# Redesigning a minibinder against heat shock protein HspQ

The target was the heat shock protein HspQ from a Pseudomonadota bacterium, a small bacterial stress-response protein. The chain modelled may be a single domain of it.

Target sequence: MPDRMFAKFSLGQVVYHRDLKYRGVVVDVDPMFLGDGETASRAVSEDEPLDRPWYHVLGDGKEYVTYVSENRLSADESGEPVVHPSLMLFFKGYEGDHYIPRRIAN

The starting binder was a 79-residue minibinder built mostly from strands.

Starting binder sequence: DDRLRIILPEGEILIVTPPDPDKPLRLVVDVDGRDVDVTIDPLDDGEEQTVRVDGVEVTARRRERRGRVEYDLFIRRLR

Predicted complex (target, then binder):
Amino acid sequence: MPDRMFAKFSLGQVVYHRDLKYRGVVVDVDPMFLGDGETASRAVSEDEPLDRPWYHVLGDGKEYVTYVSENRLSADESGEPVVHPSLMLFFKGYEGDHYIPRRIAN
Amino acid sequence: DDRLRIILPEGEILIVTPPDPDKPLRLVVDVDGRDVDVTIDPLDDGEEQTVRVDGVEVTARRRERRGRVEYDLFIRRLR
């Protein structure tokens, strides 16, 4: 149950990773960074805001999910769809500039 | 062939769902056009493993999220 979460981006929204320069679709949102262990400590710099939303993203042209801080994302302005083999697991359609979730997120 | 292909951009956490958590997770990491095969042995919940192959380091951590097994991966080029 996401309470007190003020996420900039929604499920199905197409976003752009400003640093790594790829587009993607949001498939899940955490209200804060939920990584742990050595994997997390290697990936996160001291300047990364861990108390703000982090997004699960299906990147265009990728076969996996990336986990991305809100600060590195902007809204995609291209209007183009994304190519990812997992899209149909999460979404039932694309309506001009966003994907329509299959399940509860409606 | 059931290998997951990863094009290496440094500095990201990747999340993958292994097709079978009781079998090794097989990766192919593309480093500037060169393919590096990496295998992650099955992990117990919460366990981490670091594998170093051909100048690539993969750190993997098994997690359960919403009733599913996922691996968090961090991949970097060794220097």

Every structure and binding effect described here was computed; nothing was measured.

The site on the target combined several surfaces. A strand running through V65, T66 and Y67 offered an open edge, next to a loop with K62, E63 and Y64. L20 and Y22 lay to one side. Nonpolar F33 and A43 formed a greasy patch, while D28, D30, D36, E38 and R42 supplied charge. In the starting model, the binder's second strand paired with the target's edge through the backbones of I13 and I15, and its fifth and sixth strands faced the charged residues.

Each mutant below was compared with the template, the best design so far. A mutant became the new template only if it was predicted to bind better.

## 1. D1->Q and E48->I

D1, in the binder's N-terminal loop, had no steady contact with the target. E48, on strand 5, packed on the target's G37 and E38 and hydrogen-bonded to T39 and to the backbones of E38 and T39, although its charge sat close to that of E38. When D1->Q and E48->I were introduced into the template, predicted binding was weakened. Q1 still touched nothing steadily, and I48 only grazed E38. A likely reason is that isoleucine's side chain cannot form hydrogen bonds.

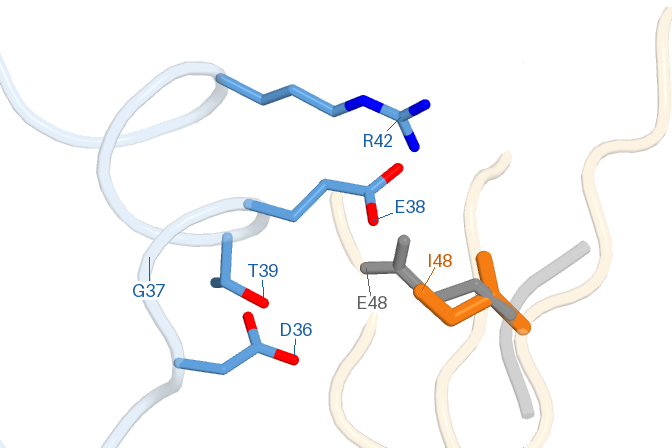
E48->I near the target's G37, E38 and T39, with the old side chain in gray, the new one in orange and the target in blue. Here and below, any dashes link polar atoms that lie close in one sampled model; only those that persist from model to model count as bonds in the text.

## 2. L14->Y and R61->F

L14, on strand 2, packed on the target's Y64. R61, on strand 6, packed on D36 and G37 and formed a salt bridge with D36. Computed L14->Y and R61->F against the template: negative for binding. Y14 packed on T66 instead of Y64, F61 kept only packing on D36, and the binder's L4 lost its contact with E63. The loss may reflect phenylalanine's lack of a charge to pair with D36, but the two substitutions were not separated.

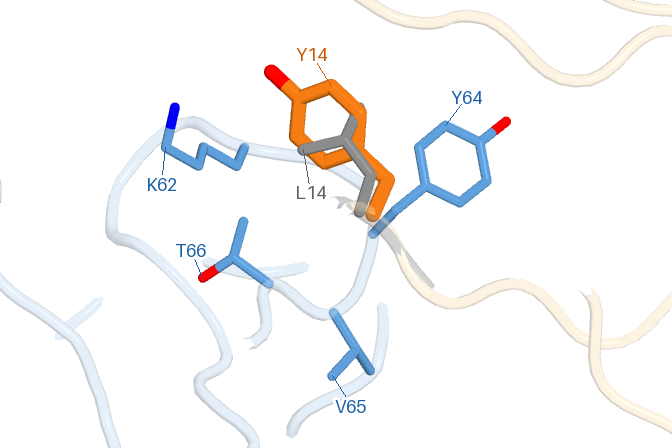
L14->Y beside the target's Y64, V65 and T66.

## 3. L4->I and P9->Q

L4, on strand 1, packed on the target's E63, and P9, in the following loop, packed on L20. The mutant with L4->I and P9->Q was expected to bind the target more avidly than the template. I4 made only slight contact with E63. Q9 still packed on L20 and added hydrogen bonds from its side chain to K62 and to the backbone of L20. Glutamine's polar side chain can form such bonds and proline's cannot, which may explain the gain. Both substitutions were carried into the template.

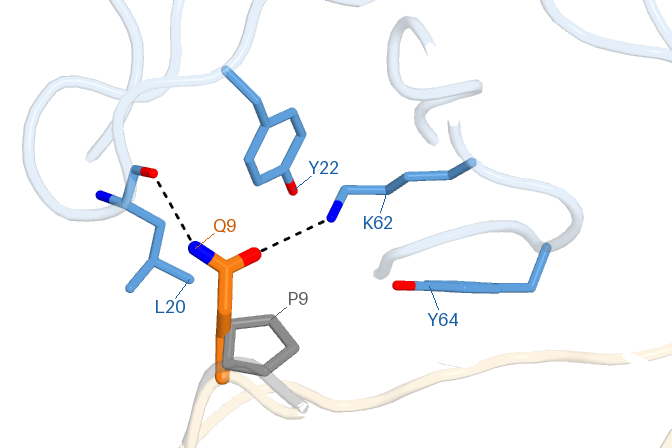
P9->Q beside the target's L20 and K62.

## 4. I6->E and I13->S

I6, on strand 1, packed on the target's Y64. I13, on strand 2, packed on F33, A43 and Y67 and paired with Y67 backbone to backbone. When I6->E and I13->S were introduced into the template, predicted binding was greatly weakened. The whole binder shifted. E6 hydrogen-bonded to the backbone of E63 but brought its negative charge close to that residue's own. S13 kept the backbone pairing and some packing on Y67, but lost F33 and A43. Small, polar serine probably covered the nonpolar patch poorly.

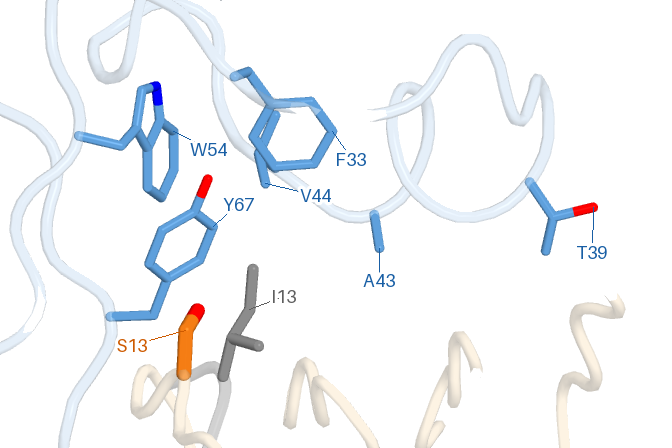
I13->S at the target's F33, A43 and Y67.

## 5. R5->E and E12->V

R5, on strand 1, hydrogen-bonded to the target's E63 through its own backbone. E12, in the loop before strand 2, packed on L20 and hydrogen-bonded to Y22. Computed R5->E and E12->V against the template: strongly negative for binding. E5 kept the backbone bond. V12 kept L20 but lost the bond to Y22, and the neighbouring Q9 lost all its listed contacts. Valine's side chain cannot hydrogen-bond, which may account for part of the damage.

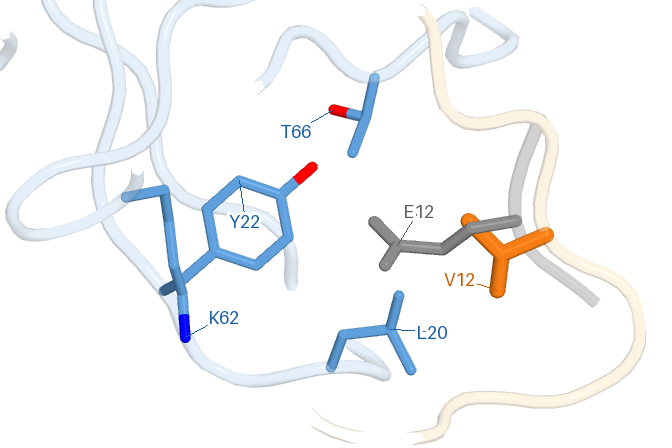
E12->V beside the target's L20 and Y22.

## 6. R5->N and L14->E

R5 again contributed its backbone bond to the target's E63, and L14 its packing on Y64. The mutant with R5->N and L14->E was expected to bind the target far less avidly than the template. The model did not settle on a trustworthy placement for this mutant, so its new contacts cannot be read. One plausible cause is the charge that glutamate put where a nonpolar leucine had met an aromatic ring.

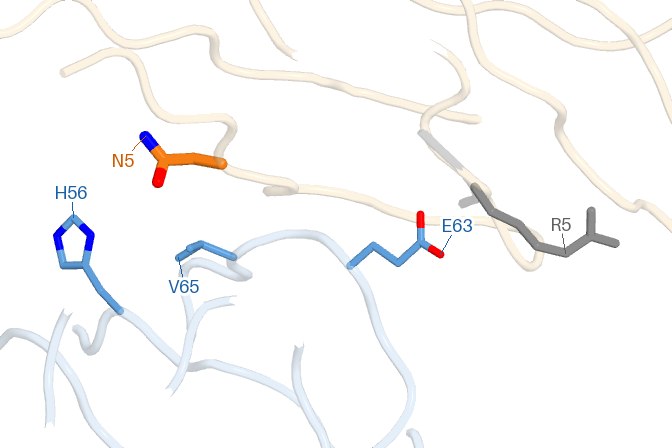
R5->N laid onto the template's pose, near the target's E63.

## 7. E12->Q and I13->R

E12 packed on the target's L20 and hydrogen-bonded to Y22; I13 covered F33, A43 and Y67. When E12->Q and I13->R were introduced into the template, predicted binding was left essentially unchanged. Q12 exchanged its old contacts for a hydrogen bond to K62 and packing on T66. R13 kept the packing and backbone pairing of I13 and also reached A40. Arginine's long side chain has a nonpolar stretch, which may be why it could stand in for isoleucine here. The template stayed as it was.

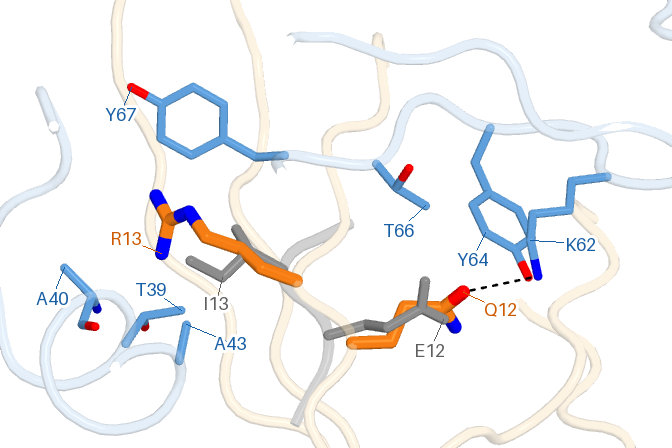
E12->Q and I13->R near the target's K62, T66, A43 and Y67.

## 8. I13->W and R65->Q

I13 held the same nonpolar patch as before. R65, on strand 6, formed a salt bridge with the target's D30 and hydrogen-bonded to H56. Computed I13->W and R65->Q against the template: negative for binding. W13 touched more of the target than I13 had, adding G35, T39, A40 and V44, yet Q65 made no steady contact, and the binder's R66 lost its salt bridge with D28. Uncharged glutamine could not replace arginine's salt bridge, a loss that may have outweighed the extra packing.

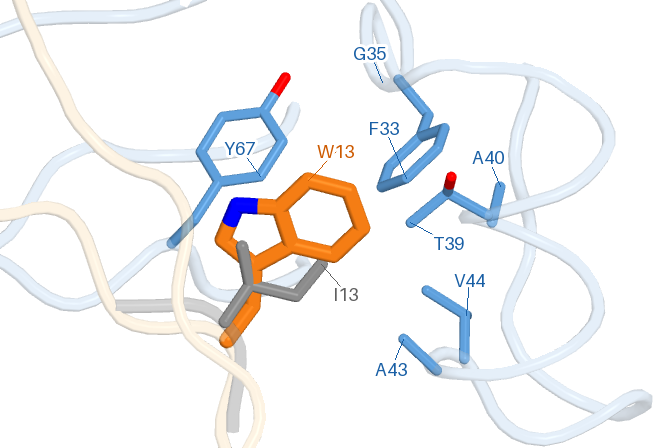
I13->W spread over the target's F33, A43 and Y67.

## 9. T59->I and I75->V

T59, on strand 6, made only slight contact with the target's R42, and I75, on strand 7, had no steady contact. The mutant with T59->I and I75->V was expected to bind the target more avidly than the template. I59 now packed on R42, and the binder's I13 gained packing on T39, while V75 remained out of contact. Isoleucine is larger and less polar than threonine, which probably helped it pack. Both substitutions joined the template.

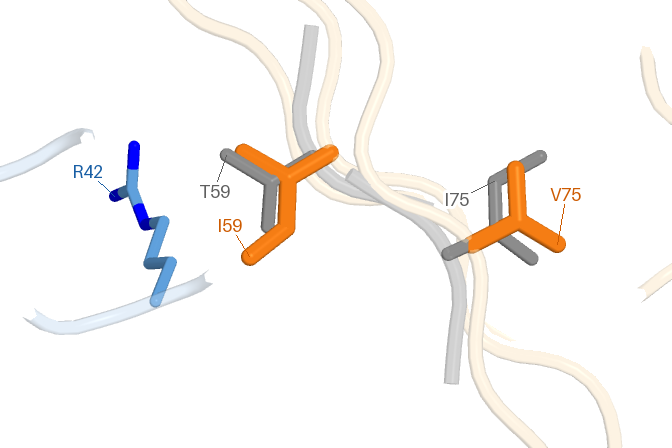
T59->I and I75->V, with the target's R42.

## 10. Q9->I and G11->W

Q9 packed on the target's L20 and hydrogen-bonded to its backbone and to K62. G11, in the same loop, made slight contact with A43. When Q9->I and G11->W were introduced into the template, predicted binding was weakened. I9 kept only the packing on L20. W11 packed on the target's V44 and E48 and hydrogen-bonded to its D47, but the binder's R5 lost its bond to E63 and I13 its packing on A43. Bulky tryptophan in place of glycine may have disturbed these neighbours.

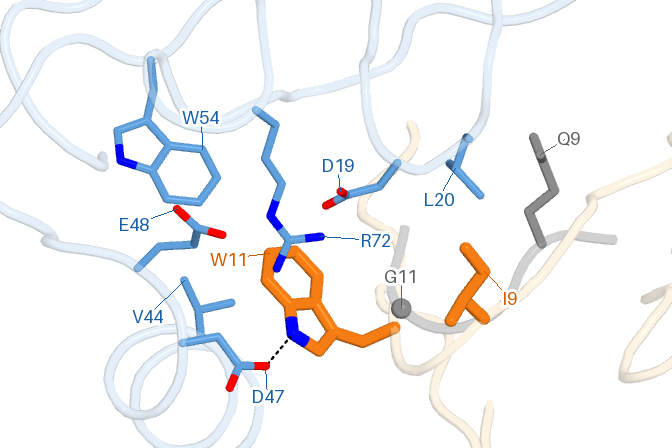
Q9->I and G11->W near the target's L20, V44 and D47.

## 11. E48->D and R65->I

In this template, the binder's E48 formed a salt bridge with the target's R42, and R65 formed one with D28. Computed E48->D and R65->I against the template: flat for binding. D48 hydrogen-bonded to the backbone of E38 and packed on that residue, while the binder's E57 took over the salt bridge with R42. I65 made no steady contact. Aspartate keeps glutamate's charge and hydrogen-bonding ability, which may explain why position 48 tolerated it. The template did not change.

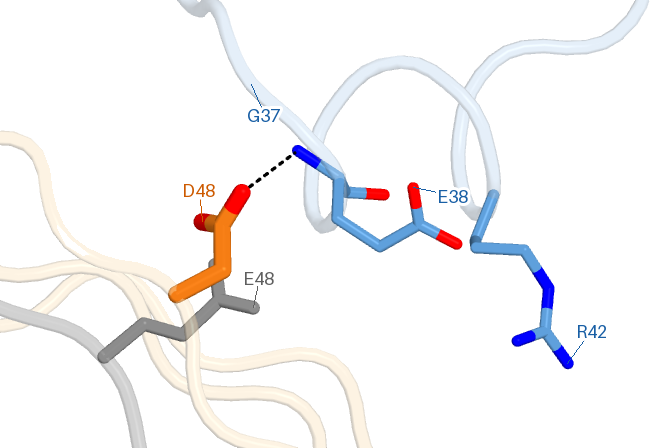
E48->D beside the target's E38 and R42.

## 12. R5->I and Q9->W

R5 supplied its backbone bond to the target's E63, and Q9 its packing on L20 and hydrogen bonds to L20 and K62. The mutant with R5->I and Q9->W was expected to bind the target far less avidly than the template. The binder shifted. I5 only brushed K62 and Y64, W9 packed on H17, D19 and L20, and the binder's I6 and I7 lost their contacts with Y64. Tryptophan's bulk may have forced the shift, though R5->I could have contributed.

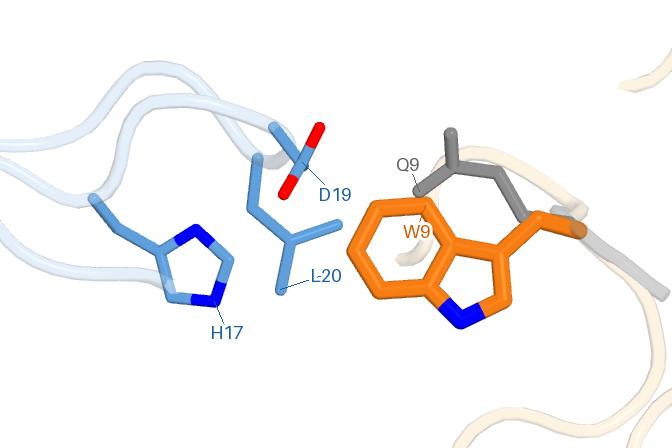
Q9->W near the target's H17, D19 and L20, with the old binder laid onto the new pose.

## 13. Q9->R and V31->A

Q9 made the same contacts with the target's L20 and K62, and V31, on strand 3, made none that were steady. When Q9->R and V31->A were introduced into the template, predicted binding was left essentially unchanged. R9 barely reached L20, and A31 stayed clear of the target. The contacts do not explain why losing the hydrogen bonds of Q9 carried no predicted cost.

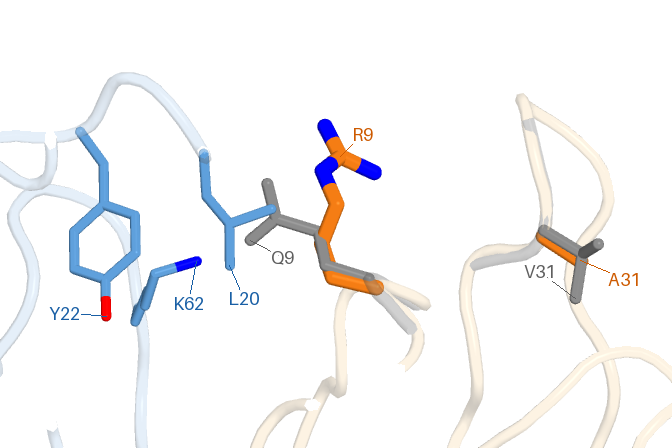
Q9->R and V31->A, with the target's L20 and K62.

## 14. E12->L and R61->N

E12 packed on the target's L20 and T66 and hydrogen-bonded to Y22. R61 formed a salt bridge with D36, with the like charge of R42 nearby. Computed E12->L and R61->N against the template: negative for binding. L12 kept its packing but lost the hydrogen bond, and N61 scarcely touched D36. Both replacements are uncharged, so the lost polar contacts are a reasonable suspect.

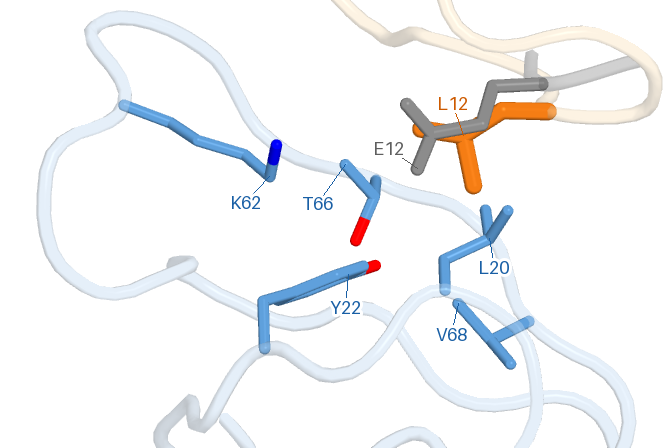
E12->L near the target's L20, Y22 and T66.

## 15. E48->F and R65->F

The binder's E48 formed a salt bridge with the target's R42, and R65 formed one with D28. The mutant with E48->F and R65->F was expected to bind the target far less avidly than the template. F48 found no steady contact, while F65 packed on H56. Phenylalanine carries no charge, so neither salt bridge could survive, which probably contributed to the large loss.

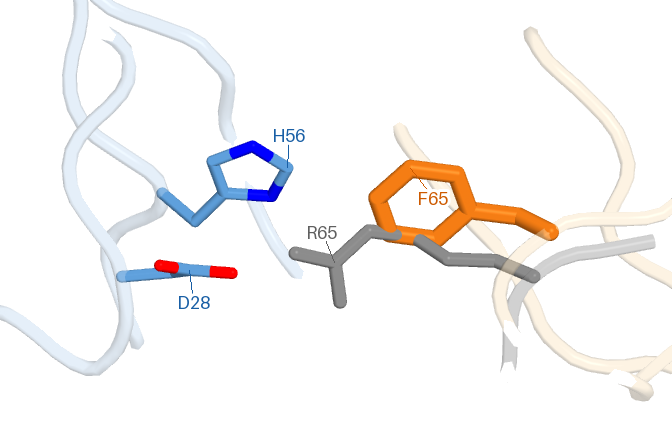
R65->F beside the target's D28 and H56.

## 16. D72->N and R76->Q

D72 and R76, both on strand 7, had no steady contact with the target in this template. When D72->N and R76->Q were introduced into the template, predicted binding was improved. N72 lightly touched T39 and Q76 lightly touched R42, while the binder's E48 exchanged its salt bridge with R42 for a hydrogen bond to the backbone of E38. Removing a positive charge near R42 may have helped, but such faint contacts explain little. Both substitutions entered the template.

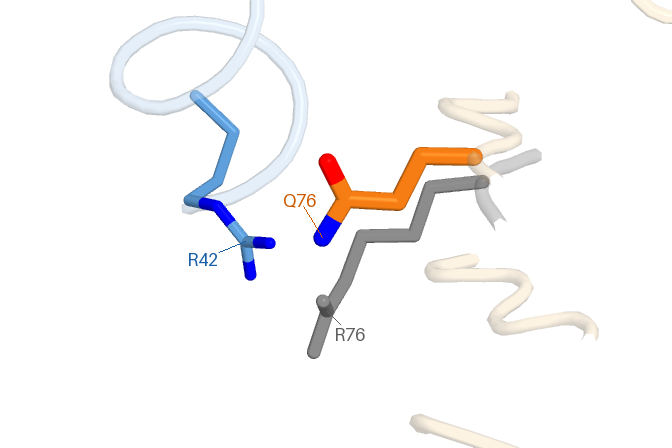
R76->Q beside the target's R42.

## 17. E48->R and Q76->F

The binder's E48 packed on the target's E38 and hydrogen-bonded to the backbones of E38 and T39; Q76 lightly touched R42. Computed E48->R and Q76->F against the template: negative for binding. R48 barely met T39, and F76 packed on R42. Elsewhere, the binder's E12, I59 and R61 each lost a packing contact. Arginine's charge is opposite to that of E38, yet no salt bridge appeared, so the lost hydrogen bonds probably went uncompensated.

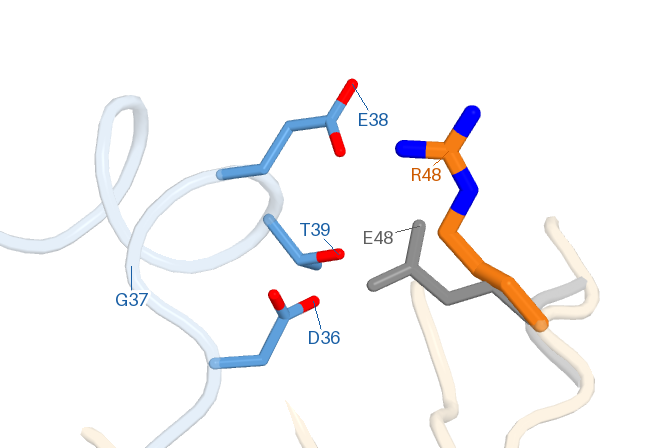
E48->R near the target's G37, E38 and T39.

## 18. L14->F and L73->P

L14 packed on the target's Y64, and L73, on strand 7, lightly touched T39. The mutant with L14->F and L73->P was expected to bind the target far less avidly than the template. F14 still packed on Y64, P73 had no steady contact, and the binder's I7 lost its backbone bond to Y64. Proline fits poorly within strands, so it may have disturbed the binder's fold.

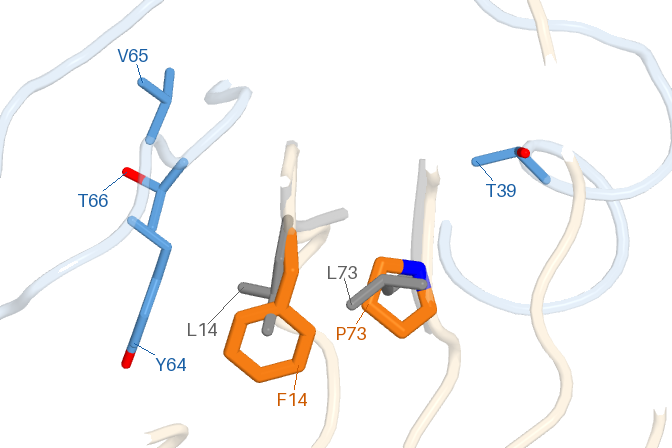
L14->F and L73->P, with the target's Y64 and T39.

## 19. R65->S and F74->Q

R65 formed a salt bridge with the target's D28 and packed on H56. F74, on strand 7, packed on T39, R42 and A43. When R65->S and F74->Q were introduced into the template, predicted binding was weakened. S65 made no steady contact, whereas Q74 still packed on the same three residues. The binder's E48 also lost its hydrogen bonds to the backbones of E38 and T39. Short, uncharged serine could not maintain the salt bridge, a probable part of the loss.

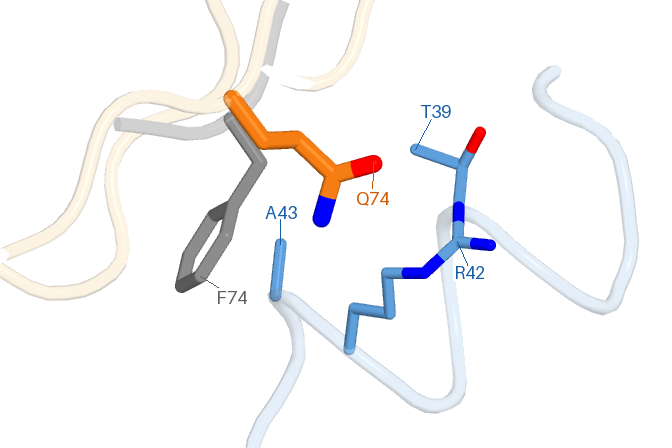
F74->Q against the target's T39, R42 and A43.

## The overall best design

The best design was the template from section 16, carrying L4->I, P9->Q, T59->I, I75->V, D72->N and R76->Q. It was predicted to bind far better than the starting binder.

Final binder sequence: DDRIRIILQEGEILIVTPPDPDKPLRLVVDVDGRDVDVTIDPLDDGEEQTVRVDGVEVIARRRERRGRVEYNLFVQRLR

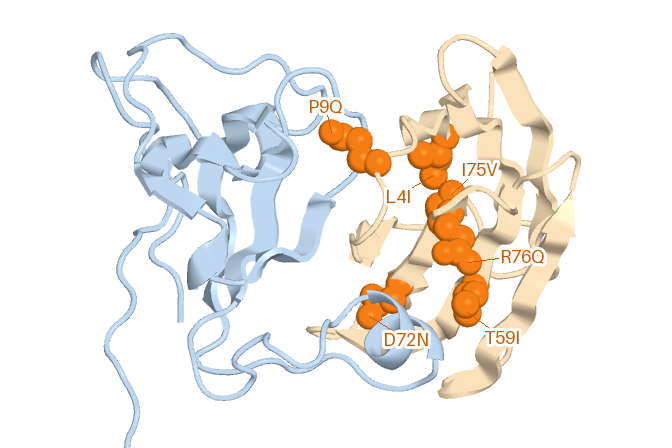
The whole final complex, with the target in pale blue, the binder in pale orange and the side chains that differ from the start as orange spheres.

## What this target wants from a binder

The predictions favor a nonpolar core on strand 2. I13 should cover the target's F33, A43 and Y67; arginine seemed tolerable there, while serine and tryptophan appeared in weaker mutants. L14 against Y64 is best left as leucine, since tyrosine, glutamate and phenylalanine all came with losses.

Around that core, polar chemistry matters. Position 48 favors an acid that can hydrogen-bond near E38 and T39: aspartate was tolerated, but isoleucine, phenylalanine and arginine were not. Position 12 favors glutamate or glutamine over valine or leucine. Position 9 favors a polar side chain near L20 and K62, with glutamine or arginine preferable to isoleucine or tryptophan. R61 is worth keeping opposite D36.

Some lessons are less certain. Every change at R5 accompanied a large predicted loss, but always alongside another substitution. R65 pairs with acidic residues, yet isoleucine there cost nothing when combined with E48->D. On the outer strands, isoleucine at 59 and glutamine at 76 look favorable near R42, although each arrived with a partner.

The predictions advise against bulky aromatics in the loop at 9 and 11, proline in strand 7, and the assumption that more contact means better binding.